The target is an Smr domain-containing protein from Gammaproteobacteria.

Target sequence: MNDNDIITYCKPGLQKKRFQKLKNGALKIHFEIDLHGKTLAEANDFLDMHIPSLLEKNCNCGLIIHGKGYNSGPGGPKLKSFVQSYLIEHKDTLGFHSASPKDGGTGALYVLFKKHKEEENEKSI

Starting nanobody, numbered sequentially along the chain: EVQLVESGGGVVQPGGSLRLSCVASRITVGISMMAWYRQTPGNQRDWLATIFSNGLEVYADSVKGRFTVSRDNAKNTVYLQMNSLRPEDTALYYCRDKSFDYWGQGTLVTVSS

Predicted complex (target, then binder):
């Protein structure tokens, strides 16, 4: 995987128009995660810790900065591939696309997770 | 029901090696991010390694260079090869499907002189 490659994913069932808005940066950004400069171990821990908390708050659309290449830190090109794999294989991911130039271009991505509508009332008296 | 069954634990001398296996049923390990953790009494489970469906491997610093995660999709099995074992590696080792959040029951590894 090259640092200039566009990374893109659209899960079956995500509406084409909604994915197009994600791709163009037209969806409201609820969070920003900056992984550049982190090792793969640090990035893994960061995503494992923060994504569940964000999804509990229905902060389901965001920007993840992973960097472009060799000079982006110890996790360099591996961070981009790591983030792609992490998101593709996460059960709640609906789609992602490399960001527009204003938001970091191929060194970042927009991600959309599915919203969780919790039925906590089922556990109430 | 999903099951993850770890095996291959046992007693080994410092400097030795063990290979743990995690056999899955009712899920496909080849499409999940599969991981290994370990736990000592009174402590949280510590993440050790993850293998992704595309073959990318990531490791915690404490085990990098000594442990190797791998997968055999035909056998629906994930492995942890542990080399250069130390007494501090003594723990209960767990397999996890991180994509769907399933855990195995664990296999005990004891490293003692």
């Amino acid at each position: 995987m090259n640092d200039n490659d566009i990374i893109t994913y659209c899960k079956p069932g995500l509406q084409k128009k909604r994915f197009q808005k994600l791709k163009n940066g037209a969806l409201k950004i609820h969070f920003e995660i900056d992984l550049h400069g982190k090792t793969l171990a640090e990035a893994n821990d960061f995503l494992d810790m923060h994504i569940p908390s964000l999804l509990e708050k229905n902060c389901n659309c965001g920007l993840i900065i992973h960097g472009k290449g060799y000079n982006s830190g110890p996790g360099g090109p591996k961070l981009k591939s790591f983030v792609q794999s992490y998101l593709i294989e996460h059960k709640d991911t609906l789609g992602f696309h490399s960001a527009s130039p204003k938001d970091g271009g191929t060194g970042a991505l927009y991600v959309l997770f599915k919203k969780h509508k919790e039925e906590e009332n089922e556990k109430s008296i | 029901e999903v099951q993850l069954v770890e095996s291959g634990g046992g007693v080994v001398q410092p400097g030795g090696s063990l290979r743990l296996s995690c056999v899955a049923s009712r899920i496909t390990v080849g499409i999940s991010m599969m991981a290994w953790y370990r736990q000592t009494p009174g402590n949280q489970r510590d993440w050790l390694a993850t293998i992704f469906s595309n073959g990318l491997e990531v490791y915690a610093d404490s085990v990098k260079g000594r442990f190797t995660v791998s997968r055999d999709n035909a056998k629906n099995t994930v492995y942890l090869q542990m080399n250069s074992l130390r007494p501090e590696d003594t723990a209960l080792y767990y397999c996890r499907d991180k994509s769907f959040d399933y855990w195995g029951q664990g296999t005990l590894v004891t490293v003692s002189s």

Nothing here is measured experimentally: all structures and effects on binding are computational predictions.

We begin with F52→Y and S99→G in the binder, and computed binding goes down. In the starting design, F52 of CDR2 rests against target F82, S85, Y86 and E89, while S99 of CDR3 hydrogen-bonds to the backbone of target E89. Tyrosine adds a hydroxyl and glycine removes a side chain, but the variant cannot be placed reliably, so we cannot say which matters. The starting design remains our template.

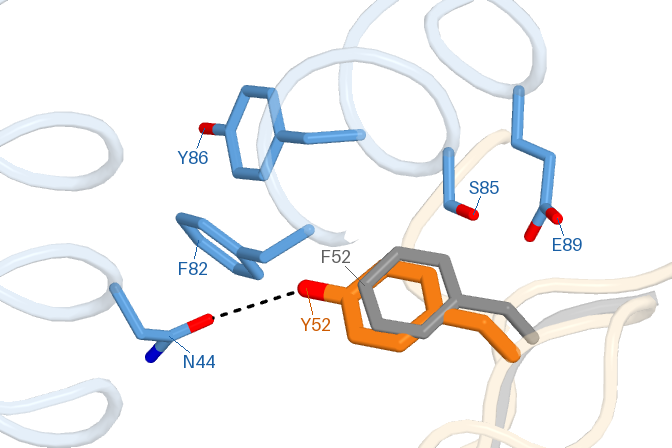
F52→Y among target N44, F82, S85, Y86 and E89, with the old side chain gray, the new one orange and target residues blue. Throughout, dashed lines are the polar contacts of just the one model drawn; the description keeps to bonds found in a majority of the models.

Next come F52→S, V58→Y and K98→L, which together are expected to hurt. Serine gives up the ring at 52, and tyrosine adds bulk where V58 meets target L40 and F82. Leucine cannot reproduce K98's hydrogen bond to target N44 or its salt bridge with target D48. With the binding position uncertain, these are only possible causes.

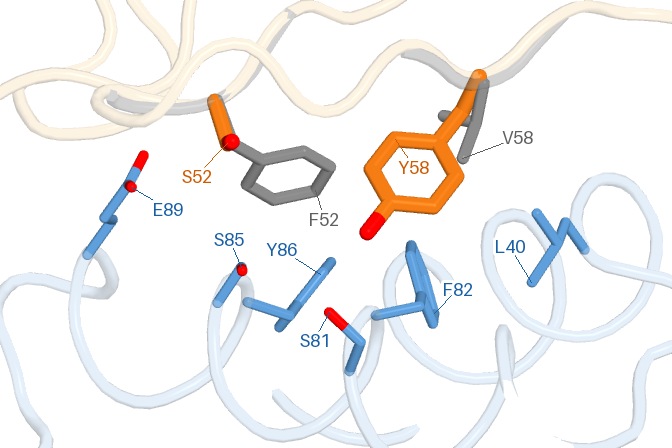
F52→S and V58→Y near target L40, F82, S85, Y86 and E89, with the variant laid onto the template's pose.

With S32→Y, L56→R and V58→P, the modelled interface deteriorates. In the template, S32 of CDR1 only grazes target E89, and L56 of CDR2 brushes target S81 and S85. Both become larger, while proline constrains the backbone at a residue facing target L40 and F82. No dependable pose emerges to separate these effects.

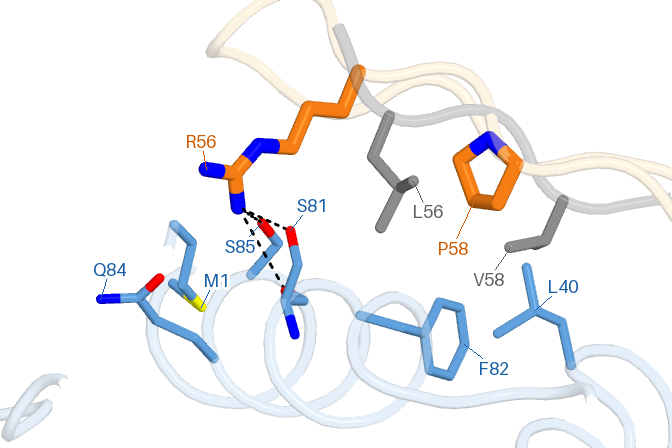
L56→R and V58→P near target L40, S81, F82, Q84 and S85.

Pairing F52→L with K98→I gives a predicted loss. Leucine is hydrophobic but lacks the flat face that F52 presents to the target helix, and isoleucine has no polar group for target N44 or D48. Either could matter, and the model again leaves the placement unresolved.

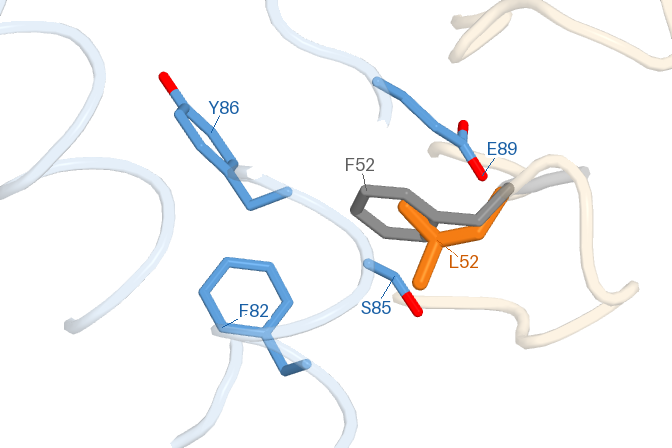
F52→L beside target F82, S85, Y86 and E89, with the variant superimposed on the template's pose.

Now take T50→V, S99→T and F100→Y: computed binding goes up sharply. V50 in CDR2 lightly touches target N44, where threonine had no steady contact. T99 preserves the hydrogen bond to the target E89 backbone, and neither ring at 100 makes a consistent contact in this comparison. Framework W47, meanwhile, gains packing and a hydrogen bond with target D45. The binder may be seating better overall, though such modest local changes do not explain the size of the gain. This variant becomes the template.

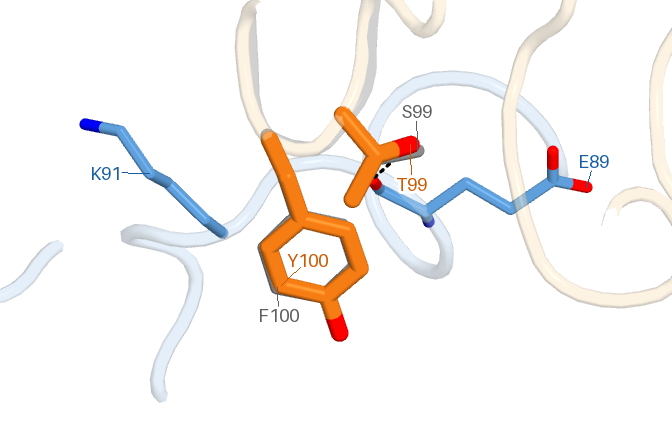
S99→T and F100→Y beside target E89 and K91.

When we add S32→K and V58→I, the modelled interface improves. K32 lies against target E89, which serine scarcely reached, and its positive charge suits that acidic neighbor, although no salt bridge is modelled. I58 retains target L40 and F82 and extends to N44. Binder T99 also picks up contact with target K91. Fuller packing is a plausible explanation, and both substitutions enter the template.

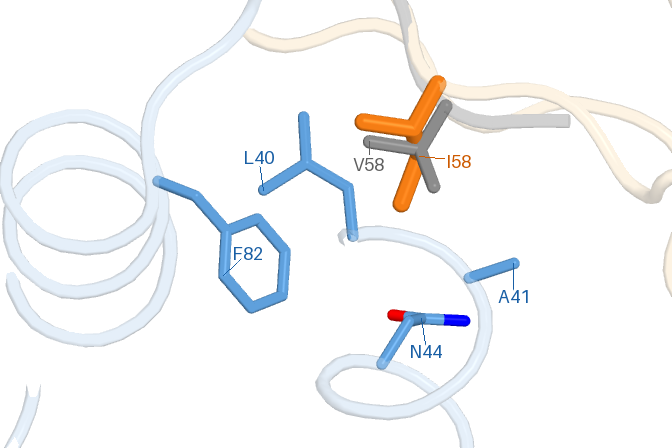
V58→I among target L40, A41, N44 and F82.

Combining I58→V with Y59→V leaves computed binding essentially unchanged. V58 still meets target L40 and F82, exchanging N44 for A41, while either residue at 59 only skims target A41. Binder W47 loses its hydrogen bond to target D45. This hints that neither that bond nor isoleucine's extra carbon is decisive, unless V59 compensates. We keep the template, with I58 and Y59.

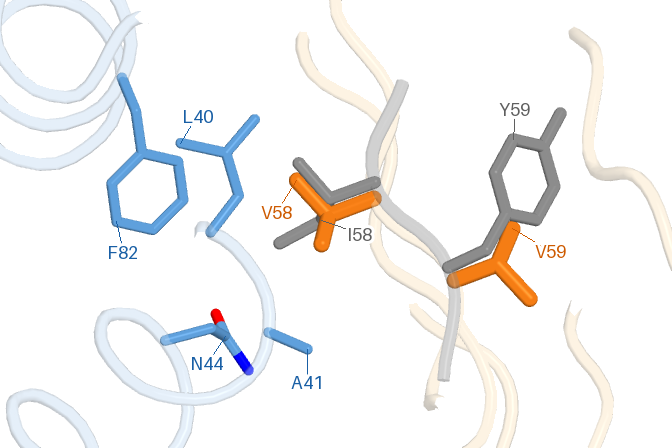
I58→V and Y59→V near target L40, A41, N44 and F82.

For K32→E with F52→Y, the result is a large predicted loss. E32 hardly contacts target E89, as we might expect of two negative side chains. Y52 keeps target S85, Y86 and E89 but loses F82, perhaps because its hydroxyl shifts the ring. Charge and fit have changed together, so their shares are unknown.

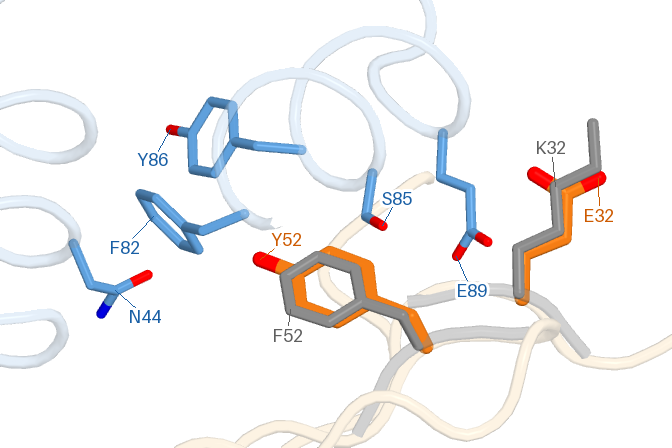
F52→Y and K32→E with target N44, F82, S85, Y86 and E89.

The substitutions F52→V, N54→T and Y59→R are expected to hurt considerably. Valine reaches only target S85, abandoning F82, Y86 and E89. In CDR2, T54 makes glancing contacts in place of N54's hydrogen bond to target S85, while R59 stays as peripheral as tyrosine. Binder W47 and I58 both lose their packing on target N44, suggesting that the disturbance spreads beyond the substituted sites.

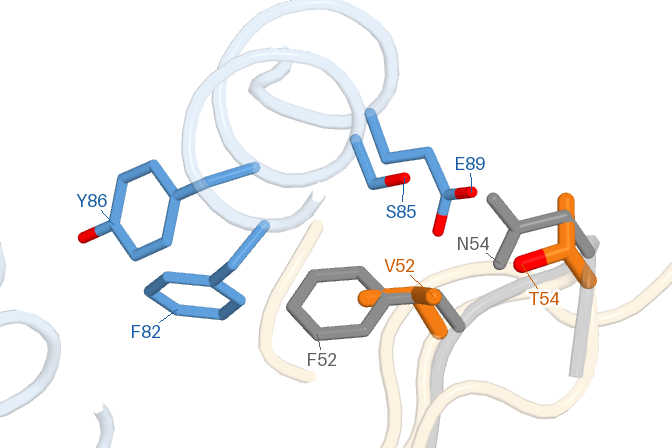
F52→V and N54→T beside target F82, S85, Y86 and E89.

Under F52→I and Y59→L, computed binding goes down steeply. Isoleucine covers target F82, S85 and E89 but misses Y86, and position 59 still just brushes target A41. Elsewhere, binder I58 loses target N44 and binder T99 loses target K91. The likelier cause is at 52, where a branched chain seems unable to span the same surface as a ring.

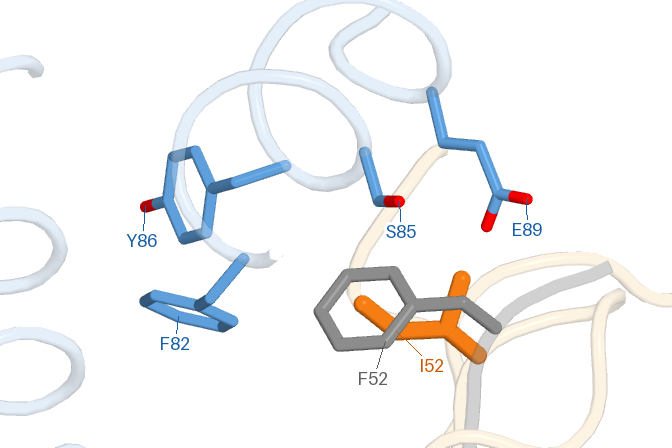
F52→I against target F82, S85, Y86 and E89.

Turning to I31→S and Y100→D, we find a predicted loss. Position 31 in CDR1 has no steady target contact with either side chain. Y100, however, leans on target K91 in the current template, and aspartate makes no lasting contact there despite its opposite charge. A large ring may reach the lysine more easily than a short acid does, though S31 could also affect its own loop.

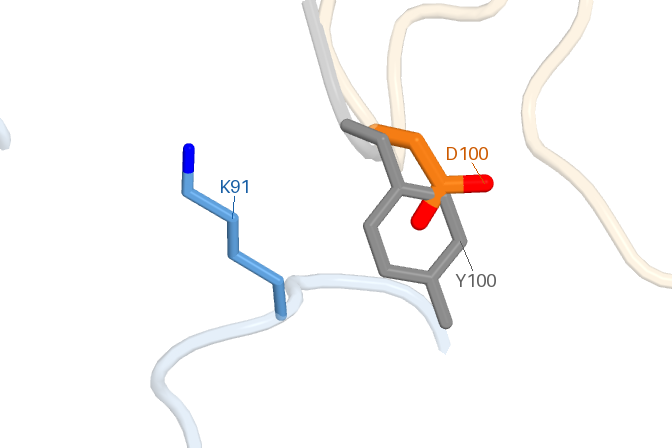
Y100→D near target K91.

Introduce S53→E and I58→E, and the modelled interface deteriorates badly. S53 in CDR2 hydrogen-bonds to target E89 through both backbone and side chain; glutamate keeps only the backbone bond and brings like charges together. E58 retains target L40 but loses N44 and F82, consistent with a poor home for a charge. Binder W47 loses its bond to target D45, and binder L56 its contact with target F82. New links from binder N54 to target E89 and binder R96 to target D48 evidently do not compensate.

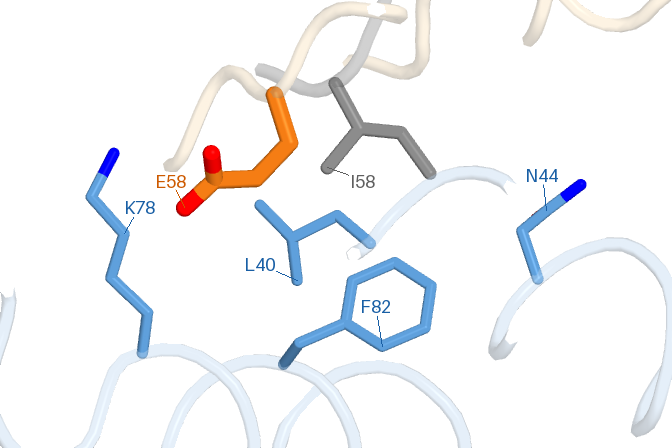
I58→E among target L40, N44, K78 and F82.

With I58→F and K98→Q, we get a predicted gain. F58 keeps target L40 and F82, trading N44 for S81. Q98 preserves the hydrogen bond to target N44 but gives up the salt bridge with D48. Around them, binder Y37 bonds to target N44, binder W47 reaches target L40, and binder V50 meets target F82. Hydrogen bonds from binder W47 to target D45 and binder N54 to target S85 disappear, as does binder L56's contact with target F82. Better hydrophobic packing may outweigh these losses, and the pair is carried into the template.

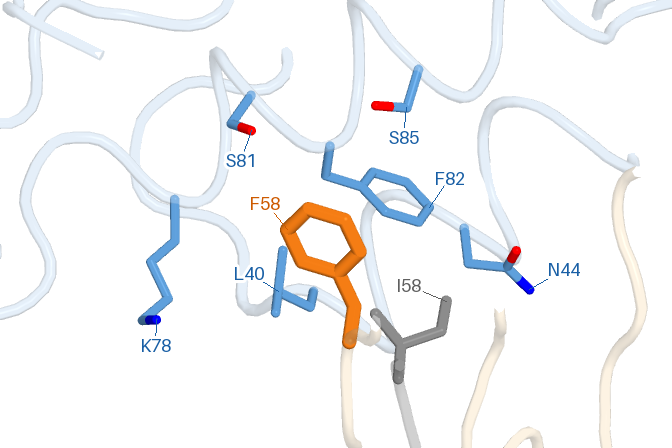
I58→F among target L40, N44, K78, S81, F82 and S85.

Making Q98→K and T99→S is expected to hurt. Lysine keeps the bond to target N44 and restores the salt bridge with D48, while binder Y37 switches from target N44 to D48. Serine still bonds to the target E89 backbone but loses threonine's contact with K91, plausibly for want of a methyl group. So an added salt bridge does not guarantee a predicted gain, and the template retains Q98 and T99.

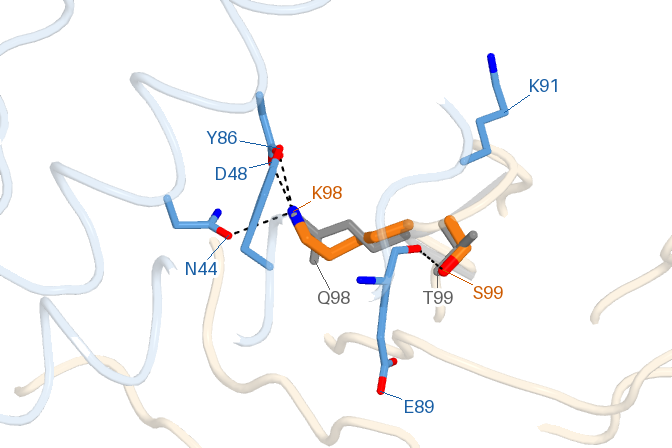
Q98→K and T99→S near target N44, D48, Y86, E89 and K91.

For F52→L together with Y59→I, computed binding goes down a long way. Leucine touches target S85 and E89 but neither F82 nor Y86, and binder V50 also loses target F82. Position 59 only grazes target L40, before and after. The missing contacts with the target's aromatic side chains are the most apparent explanation.

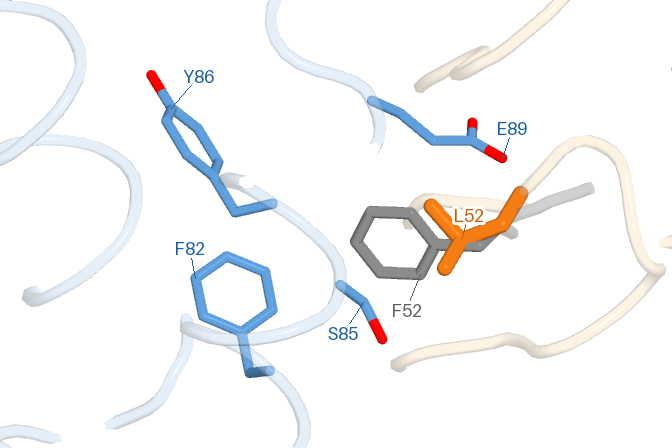
F52→L beside target F82, S85, Y86 and E89.

With F52→H and S53→N, the modelled interface deteriorates. Histidine offers a smaller, more polar ring to target F82 and Y86, and asparagine changes the reach of the side chain that bonded to target E89. The variant has no reliable pose, so we cannot tell which contacts survive.

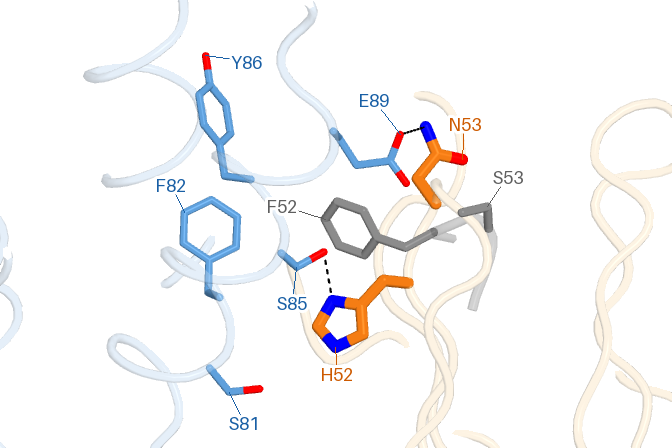
F52→H and S53→N near target S81, F82, S85, Y86 and E89.

The best design overall is therefore the template carrying S32→K, T50→V, V58→F, K98→Q, S99→T and F100→Y. It shows a large predicted gain over the start, with a confidently modelled interface.

Its sequence: EVQLVESGGGVVQPGGSLRLSCVASRITVGIKMMAWYRQTPGNQRDWLAVIFSNGLEFYADSVKGRFTVSRDNAKNTVYLQMNSLRPEDTALYYCRDQTYDYWGQGTLVTVSS

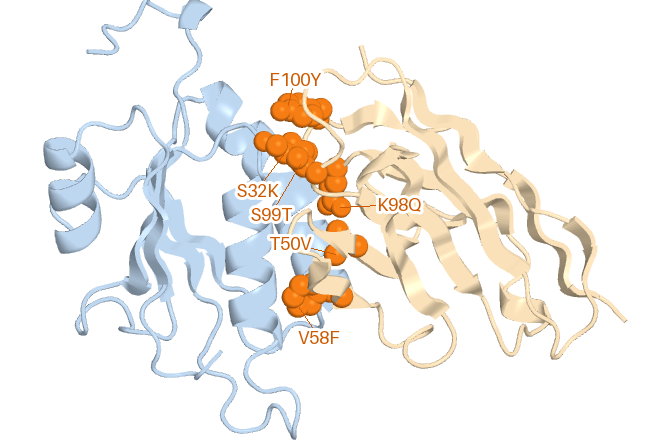
The whole final complex, with the target pale blue, the binder pale orange and side chains that differ from the start as orange spheres.

What does this target want? The predictions favor hydrophobic cover for its helical surface around L40, F82 and Y86, supplied by binder W47, V50, F52 and F58. Phenylalanine at 52 is the clearest preference: every variant replacing it shows a predicted loss, although each also carries another substitution. Position 58 accommodates valine, isoleucine or phenylalanine, with the ring present in the best design.

Around that core, the predictions favor well-placed polar groups. Target E89 takes hydrogen bonds from the binder M33 backbone, from S53 and, through its own backbone, from T99. Target N44 pairs with the neutral side chains of binder Y37 and Q98, target D48 with the positive binder R96, and target K91 lies against binder T99 and Y100.

The models argue against acidic binder residues at 32 and 53 near target E89, a charge at 58, and a short acid in place of Y100. Binder K64 still sits near the like-charged target K78, a possible liability that remains untested. Since the substitutions all come in groups, the support is strongest for the combination: aromatic packing at the center, with matched hydrogen bonds around it.